# Reading a minibinder interface on a PH domain-containing protein

Our target was a PH domain-containing protein from Virgisporangium, possibly a single domain of the full protein. The binding site combined exposed strands with neighboring loops and short stretches of helix. Every structure and outcome here was computed, so better and worse refer to predictions rather than measured binding.

The target sequence: MEPRAKTRRLLDRLVAAAKRTGADAATVCRHLPILHSCLPKDDEPVLVARASRPGDRASYLLLLTNRRLVVTRETRVLRRQHLHLNADPRHLMDVIWTPEPQLGAIALSATAIDGVREHFWIRTAAVEASAAALHRVFGREPVFV

The starting binder, a helical design of 82 residues: NEPAEDRIFRVIRRGVRALQDPRLTLEEKIEAGARAVKEILRLIKRAEEDPDDPVPPESKHSIERALRRIRRLIRRLERAAA

Structure prediction before any mutation:
Amino acid sequence: MEPRAKTRRLLDRLVAAAKRTGADAATVCRHLPILHSCLPKDDEPVLVARASRPGDRASYLLLLTNRRLVVTRETRVLRRQHLHLNADPRHLMDVIWTPEPQLGAIALSATAIDGVREHFWIRTAAVEASAAALHRVFGREPVFV
Amino acid sequence: NEPAEDRIFRVIRRGVRALQDPRLTLEEKIEAGARAVKEILRLIKRAEEDPDDPVPPESKHSIERALRRIRRLIRRLERAAA
């Protein structure tokens, strides 16, 4: 009972955040079980957006909070969701993002604690606001090229 | 005093740094990686046995991913040394 009410509140917050970037509620709903399992108690979404990785045609969803960066992947054919990254922002190194307003995107790269360099294209209708969200969590200025 | 989670991530970071350190020989890197895996597993087990200092569920994916990556790097180095 309480877990279902907590799940509903999380869903509402995630959908509201997704709306700001142009991601649809159906996508959030499909990824919700994984997202819920990744977040500590009382964590609040700062940014929710569709994402992609270079060289991978699968769809991704990116969730940023003050405590977590969560990236989930959805397969093309079976539409199955998998956890790609669940990281503490404090453990990410060399975090760089470059807003691309003409593309409706932000290029994000970071080195995870395991040494893997992650690259994401964050797809967002609100590039400036999304970049501000990244700055709020990581405390750095974007890199303009 | 240090939480088990923080201790595990510190060992992960040290292991990864060693595996990527160009000043180390292949054999030194393999040994450092193996020590890191052994210590990470030991710390996970200790945390499971201590109800006052558990590893948060949210961190388990990062820890598991790091273990897989370190093991993969060790195997790659072993093939290069063969």

Initially, the binder's first helix lay against target H91, I113 and D114. Its third helix ran from target C38, P40 and R68, past strand residues L83 to N86, to D114, V116 and E118. Each variant was built on, and compared with, the best design so far, which we will call the reference. Substitutions always refer to the binder.

## 1. F9->W + R13->E + R65->K

In helix 1, F9 packed against target H91 and I113, and R13 against I113. In helix 3, R65 hydrogen-bonded to the backbone of target H84 and formed salt bridges with D114 and E118.

Predicted affinity fell sharply, and the binder could not be placed reliably. A larger ring, a reversed charge or the missing guanidinium group could each have been responsible.

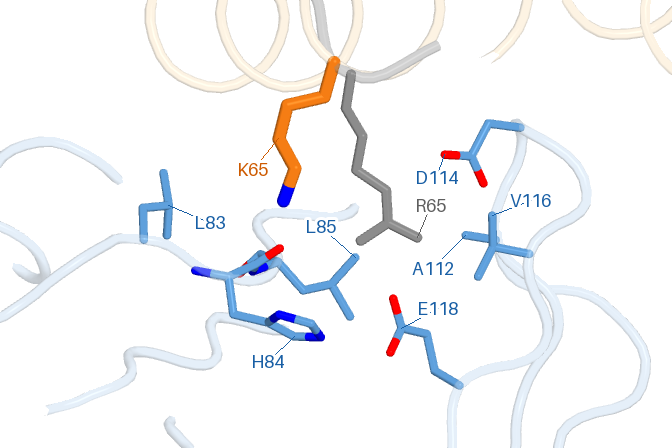
R65->K laid onto the earlier pose near target H84, D114 and E118, with the old side chain gray, the new one orange and target residues blue. Each close-up shows one of several predicted models, with close polar atoms joined by dashes; only those that persist from model to model count as bonds in the text.

## 2. Q20->R + E58->V + H61->W

Q20, in helix 1, only grazed target G115. In helix 3, E58 touched target C38, P40 and R68, its backbone hydrogen-bonding to R68 and N86, while H61 rested on L83 and L85.

Here predicted affinity fell. R20 bonded to the target's G115 backbone and W61 covered more of the strand, but V58 lost hold of R68. That loss may have outweighed the additions.

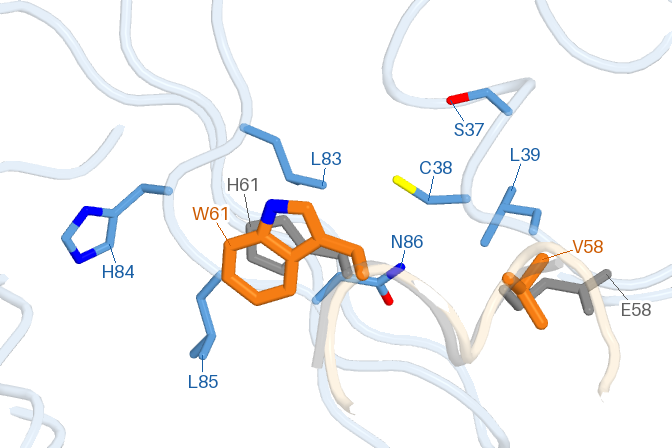
E58->V and H61->W beside target C38, L39 and L83 to N86.

## 3. R13->P

This substitution concerned only the helix 1 arginine lying against target I113.

Predicted affinity rose, making this the reference. P13 still packed on I113, and binder R69 gained a hydrogen bond to the backbone of target D114. Proline usually strains a helix, so a small shift in seating is one possible explanation.

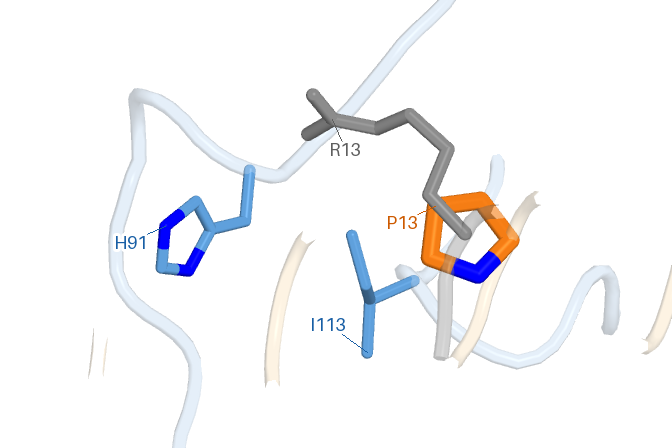
R13->P with target H91 and I113.

## 4. E58->Y + R76->E

In the reference, E58 touched target P40 and R68 and made its backbone bonds to R68 and N86. R76, farther along helix 3, had no lasting contact.

The pair raised predicted affinity, and both were carried forward. Y58 kept the backbone bonds and added packing against target C38. The ring plausibly covered this patch better, although the charge reversal at 76 may also have contributed.

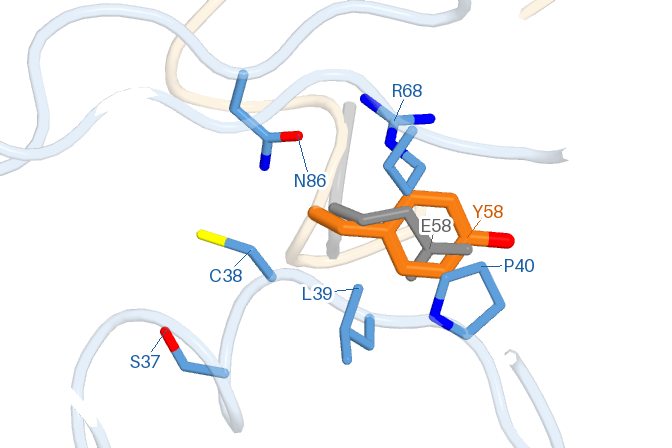
E58->Y among target C38, P40, R68 and N86.

## 5. Y58->N + R69->Q

Y58 lay across target C38, P40 and R68. R69, in helix 3, packed on target D114 and V116 and bonded to the D114 backbone.

Predicted affinity was essentially unchanged, so the reference stayed. N58 preserved the bonds to R68 and N86 and added one to the C38 backbone, while Q69 kept only its packing. A new polar contact may have offset what was lost.

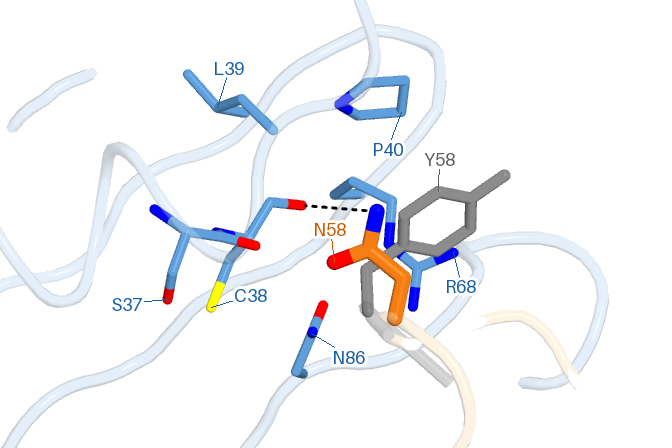
Y58->N near target C38, R68 and N86.

## 6. F9->Y

Next, a hydroxyl was added to the helix 1 ring that packed against target H91 and I113.

The result was a large fall in predicted affinity. Y9 touched the same residues, so the contacts do not explain it. Perhaps the spot had no room, or no partner, for a polar tip.

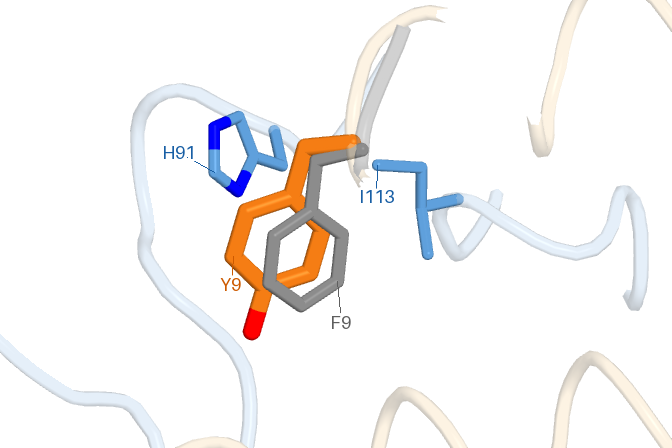
F9->Y against target H91 and I113.

## 7. F9->I + A66->V

F9 again started against target H91 and I113, while A66, in helix 3, just brushed target D114.

Predicted affinity dropped steeply, and no dependable pose emerged. Isoleucine is hydrophobic but lacks a flat face, which may have mattered. Valine could also have crowded the interface or weakened the helix.

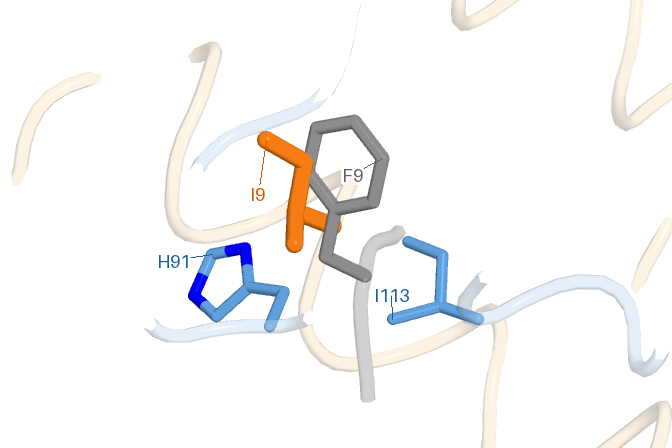
F9->I near target H91 and I113.

## 8. S62->I + R65->A

S62, in helix 3, now made only glancing contact with target N86 and I113. R65 linked the target's H84 backbone to the acidic pair D114 and E118.

This variant suffered a large fall in predicted affinity, leaving its placement uncertain. Alanine cannot make arginine's polar links, and isoleucine added bulk close to the target. Either could have been enough.

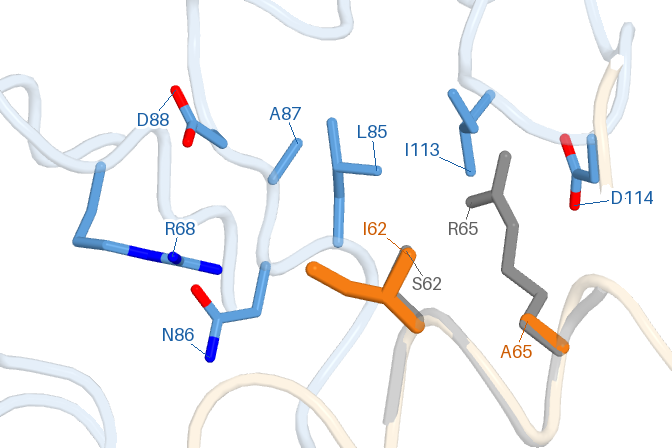
R65->A and S62->I laid onto the earlier pose near target N86, I113 and D114.

## 9. Y58->L

Leucine replaced the tyrosine that covered target C38, P40 and R68 and whose backbone bonded to R68 and N86.

Predicted affinity fell a long way. L58 packed on target C38, L39 and P40 and kept the N86 bond but, like valine earlier, lost R68. Binder H61 also switched its hydrogen bond from the target's L83 backbone to that of H84. Hydrophobic packing apparently could not replace the hold on R68.

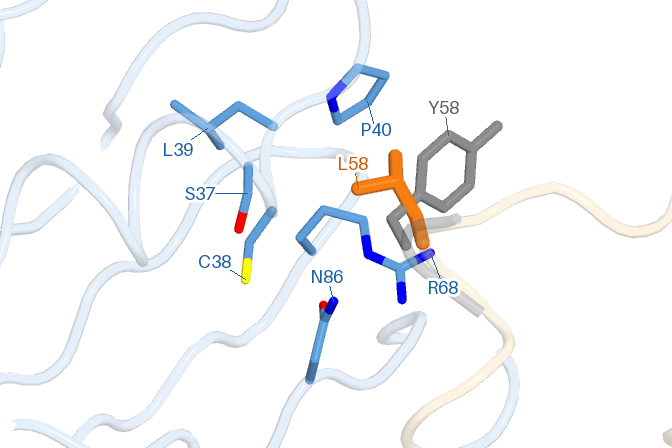
Y58->L with target C38, L39, P40, R68 and N86.

## 10. S62->L + R65->A

The serine skimming target N86 and I113 became leucine, while the arginine holding H84, D114 and E118 again became alanine.

Once more predicted affinity fell heavily, with no trustworthy pose. Leucine suits helices better than isoleucine, so poor helix formation at 62 seemed an unlikely explanation for both variants. Added bulk and the missing arginine remained candidates.

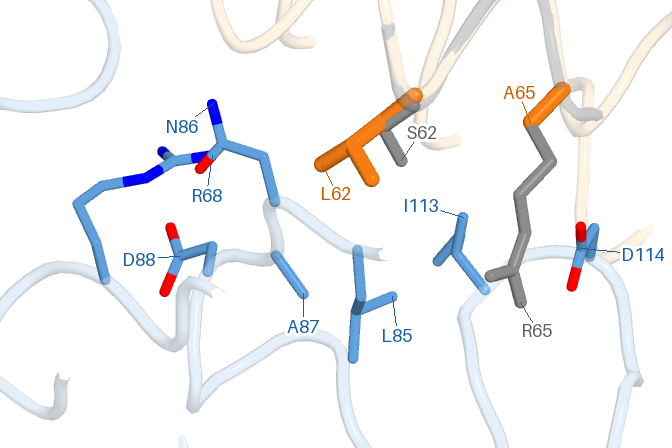
R65->A and S62->L laid onto the earlier pose near target N86, I113 and D114.

## 11. F9->H + R69->G

F9 supplied packing on target H91 and I113. R69 lay on target D114 and V116, bonding to the D114 backbone.

A steep fall in predicted affinity followed, and the binder's position was unresolved. Histidine is smaller and more polar than phenylalanine, while glycine removes a side chain and loosens a helix. Their effects could not be separated.

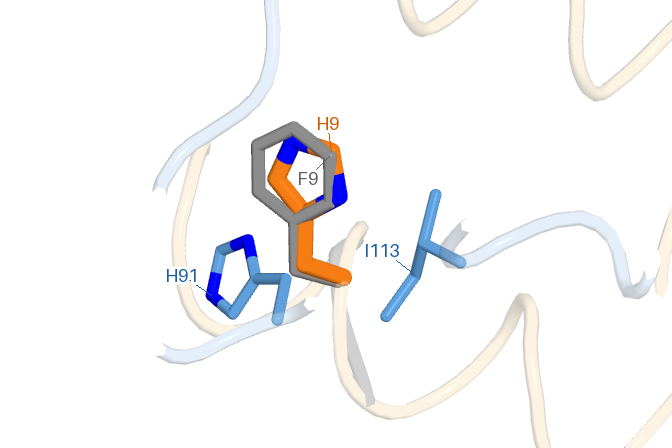
F9->H laid onto the earlier pose beside target H91 and I113.

## 12. K38->R + Y58->V + S62->T

Binder K38, in helix 2, made no persistent target contact. Y58 spanned target C38, P40 and R68, and S62 lightly touched N86 and I113.

Predicted affinity went down. R38 remained unengaged and T62 bonded to the target's N86 backbone, but V58 retained only C38 packing and its N86 bond. As with the earlier aliphatic residues at 58, losing R68 was a likely contributor.

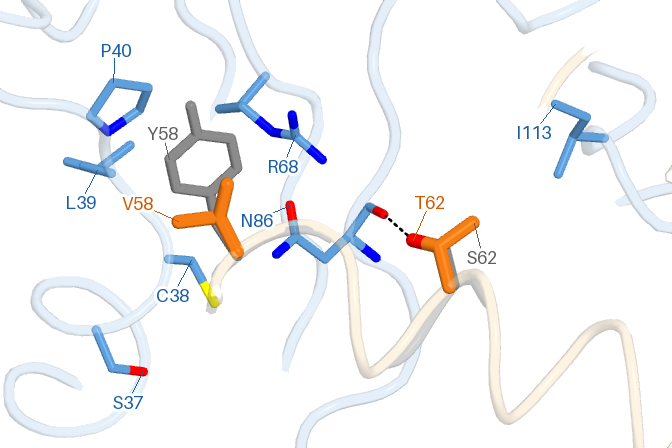
Y58->V and S62->T near target C38, R68 and N86.

## 13. I8->V + V55->I

Neither I8, in helix 1, nor V55, in the loop before helix 3, touched the target consistently.

Predicted affinity rose, and the variant became the reference. The new residues had no steady target contacts either, so the interface offers no direct explanation. They may have adjusted the binder's internal packing.

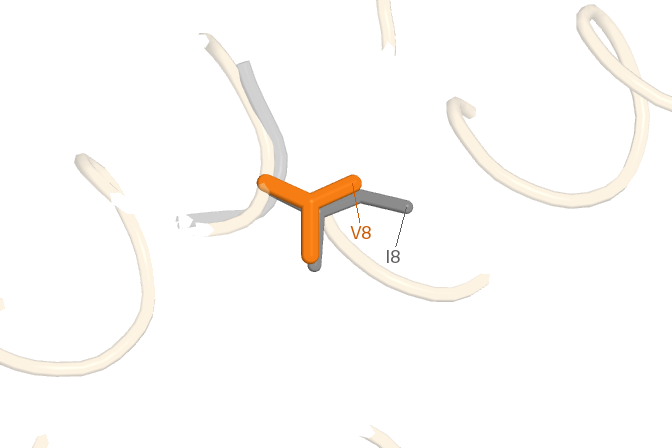
I8->V, with no target residue close enough to be drawn.

## 14. Y58->F + H61->N

In this reference, Y58 also hydrogen-bonded to target R67. H61 packed on target L83 and L85 and bonded to the L83 backbone.

Predicted affinity fell markedly, and no convincing pose was found. Phenylalanine lacks the hydroxyl that could reach R67, and asparagine offers less surface to the leucines. Since asparagine at 58 had been tolerated earlier, the change at 61 deserves suspicion too.

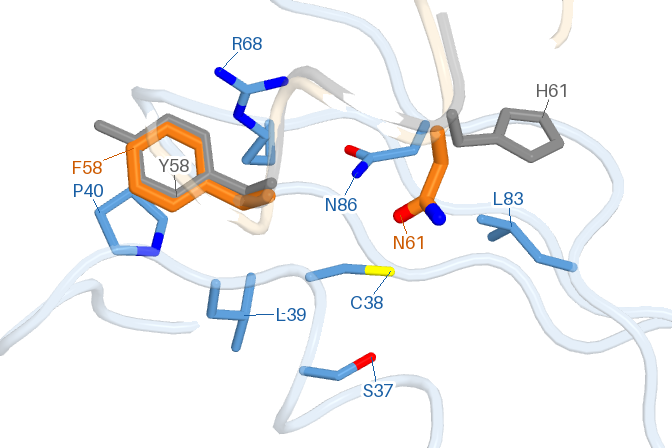
Y58->F and H61->N near target C38, R68, L83 and N86.

## 15. P13->R + S59->N + R72->E

P13 packed against target I113. In helix 3, S59 barely reached target R68, and R72 had no regular contact.

Together they raised predicted affinity, and all were kept. The restored R13 packed on I113, and N59 formed a hydrogen bond to R68, while E72 stayed free of the target. Binder R69 lost its bond to the D114 backbone, so neither that bond nor the proline was essential. A firmer grip on R68 is a plausible, though unisolated, reason for the gain.

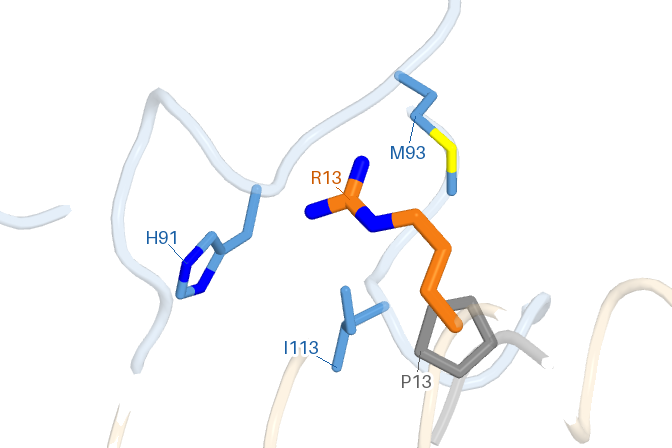
P13->R beside target H91, M93 and I113.

## 16. R65->L

Here R65 changed alone, from a reference in which it bonded to the target's H84 backbone and paired with D114 and E118.

The fall in predicted affinity was large, and the pose became unreliable. Leucine offers neither charge nor side-chain hydrogen bonds, suggesting that this acidic patch depended on arginine's polar end.

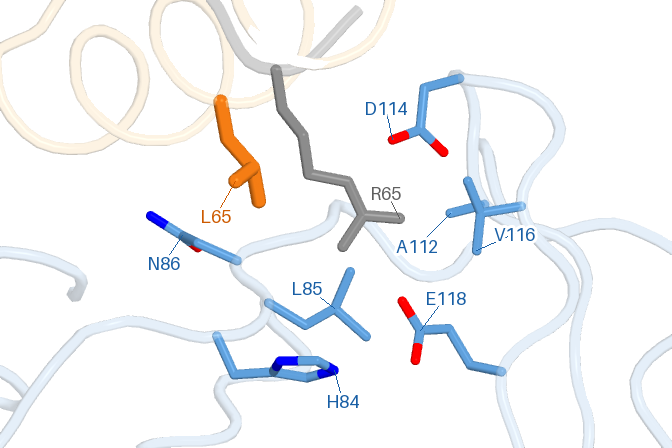
R65->L near target H84, D114 and E118.

## 17. S62->H

By now, S62 did no more than graze target N86.

Even so, predicted affinity plunged, and the binder found no clear placement. A residue making little contact can still sit in a tight space, and the histidine ring probably did not fit.

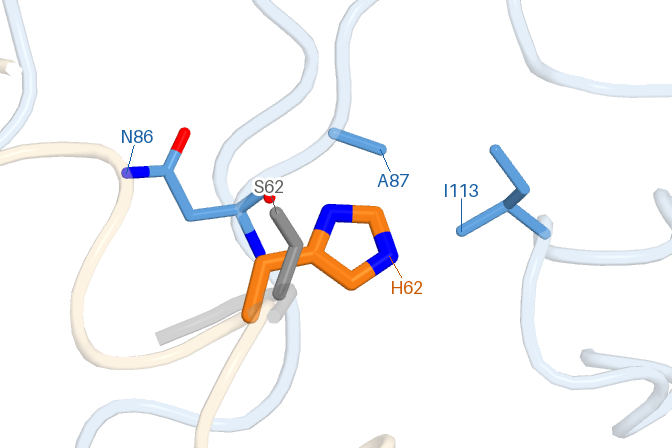
S62->H beside target N86, A87 and I113.

## 18. S62->D + R65->K

S62 sat lightly against target N86, while R65 joined the H84 backbone to D114 and E118.

Predicted affinity fell far below the reference. K65 kept the salt bridges but lost the H84 bond, and D62 only brushed target N86, A87 and I113. Binder H61 lost its bond to the L83 backbone, and R69 came off V116. Positive charge alone may have been insufficient at 65, though aspartate near an acidic patch could also have hurt.

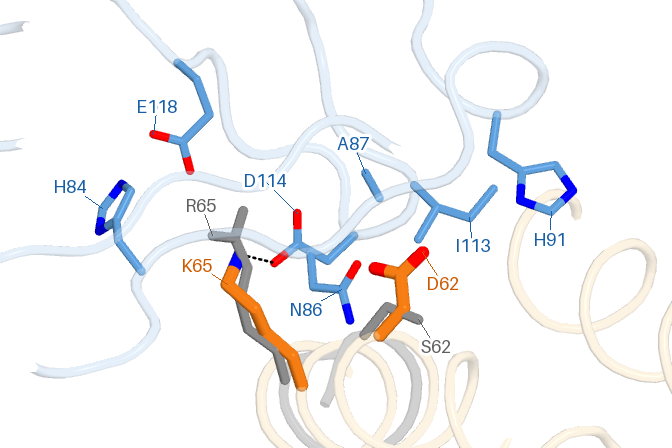
R65->K and S62->D among target H84, N86, D114 and E118.

## The resulting design and what the target wants

The best design overall was variant 15: NEPAEDRVFRVIRRGVRALQDPRLTLEEKIEAGARAVKEILRLIKRAEEDPDDPIPPYNKHSIERALRRIRELIRELERAAA

It carried I8->V + V55->I + E58->Y + S59->N + R72->E + R76->E, with position 13 back at arginine. Its interface was confidently modelled, and its predicted affinity was far above that of the start.

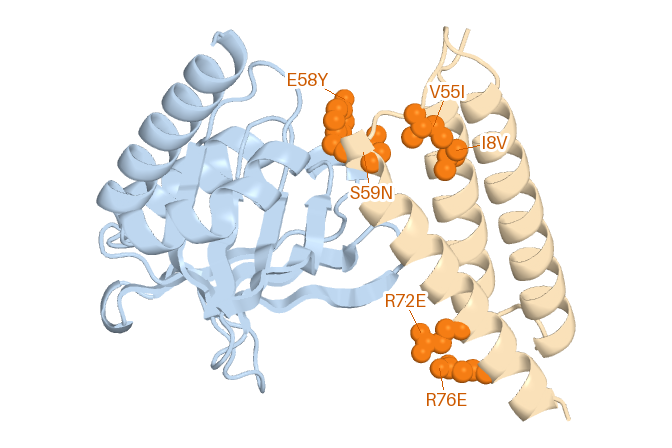
The final complex, with the target pale blue, the binder pale orange and side chains differing from the start as orange spheres.

On helix 1, the predictions favored phenylalanine at 9 against target H91 and I113, where even tyrosine was costly. Binder I12 and R13 completed the packing on I113, and V16 lay against D114.

On helix 3, they favored arginine at 65, reaching both the target's strand backbone and its acidic pair, with a small serine nearby at 62. Histidine at 61 covered target L83 and L85, and arginine at 69 lay over D114 and V116, although neither was changed alone. The preferred residue at 58 was tyrosine, or tentatively asparagine, both of which preserved the backbone bonds to target R68 and N86. Asparagine at 59 added a further bond to R68.

The predictions argued against replacing F9 or R65, putting bulk at 62, or using an aliphatic residue at 58 that lets go of target R68.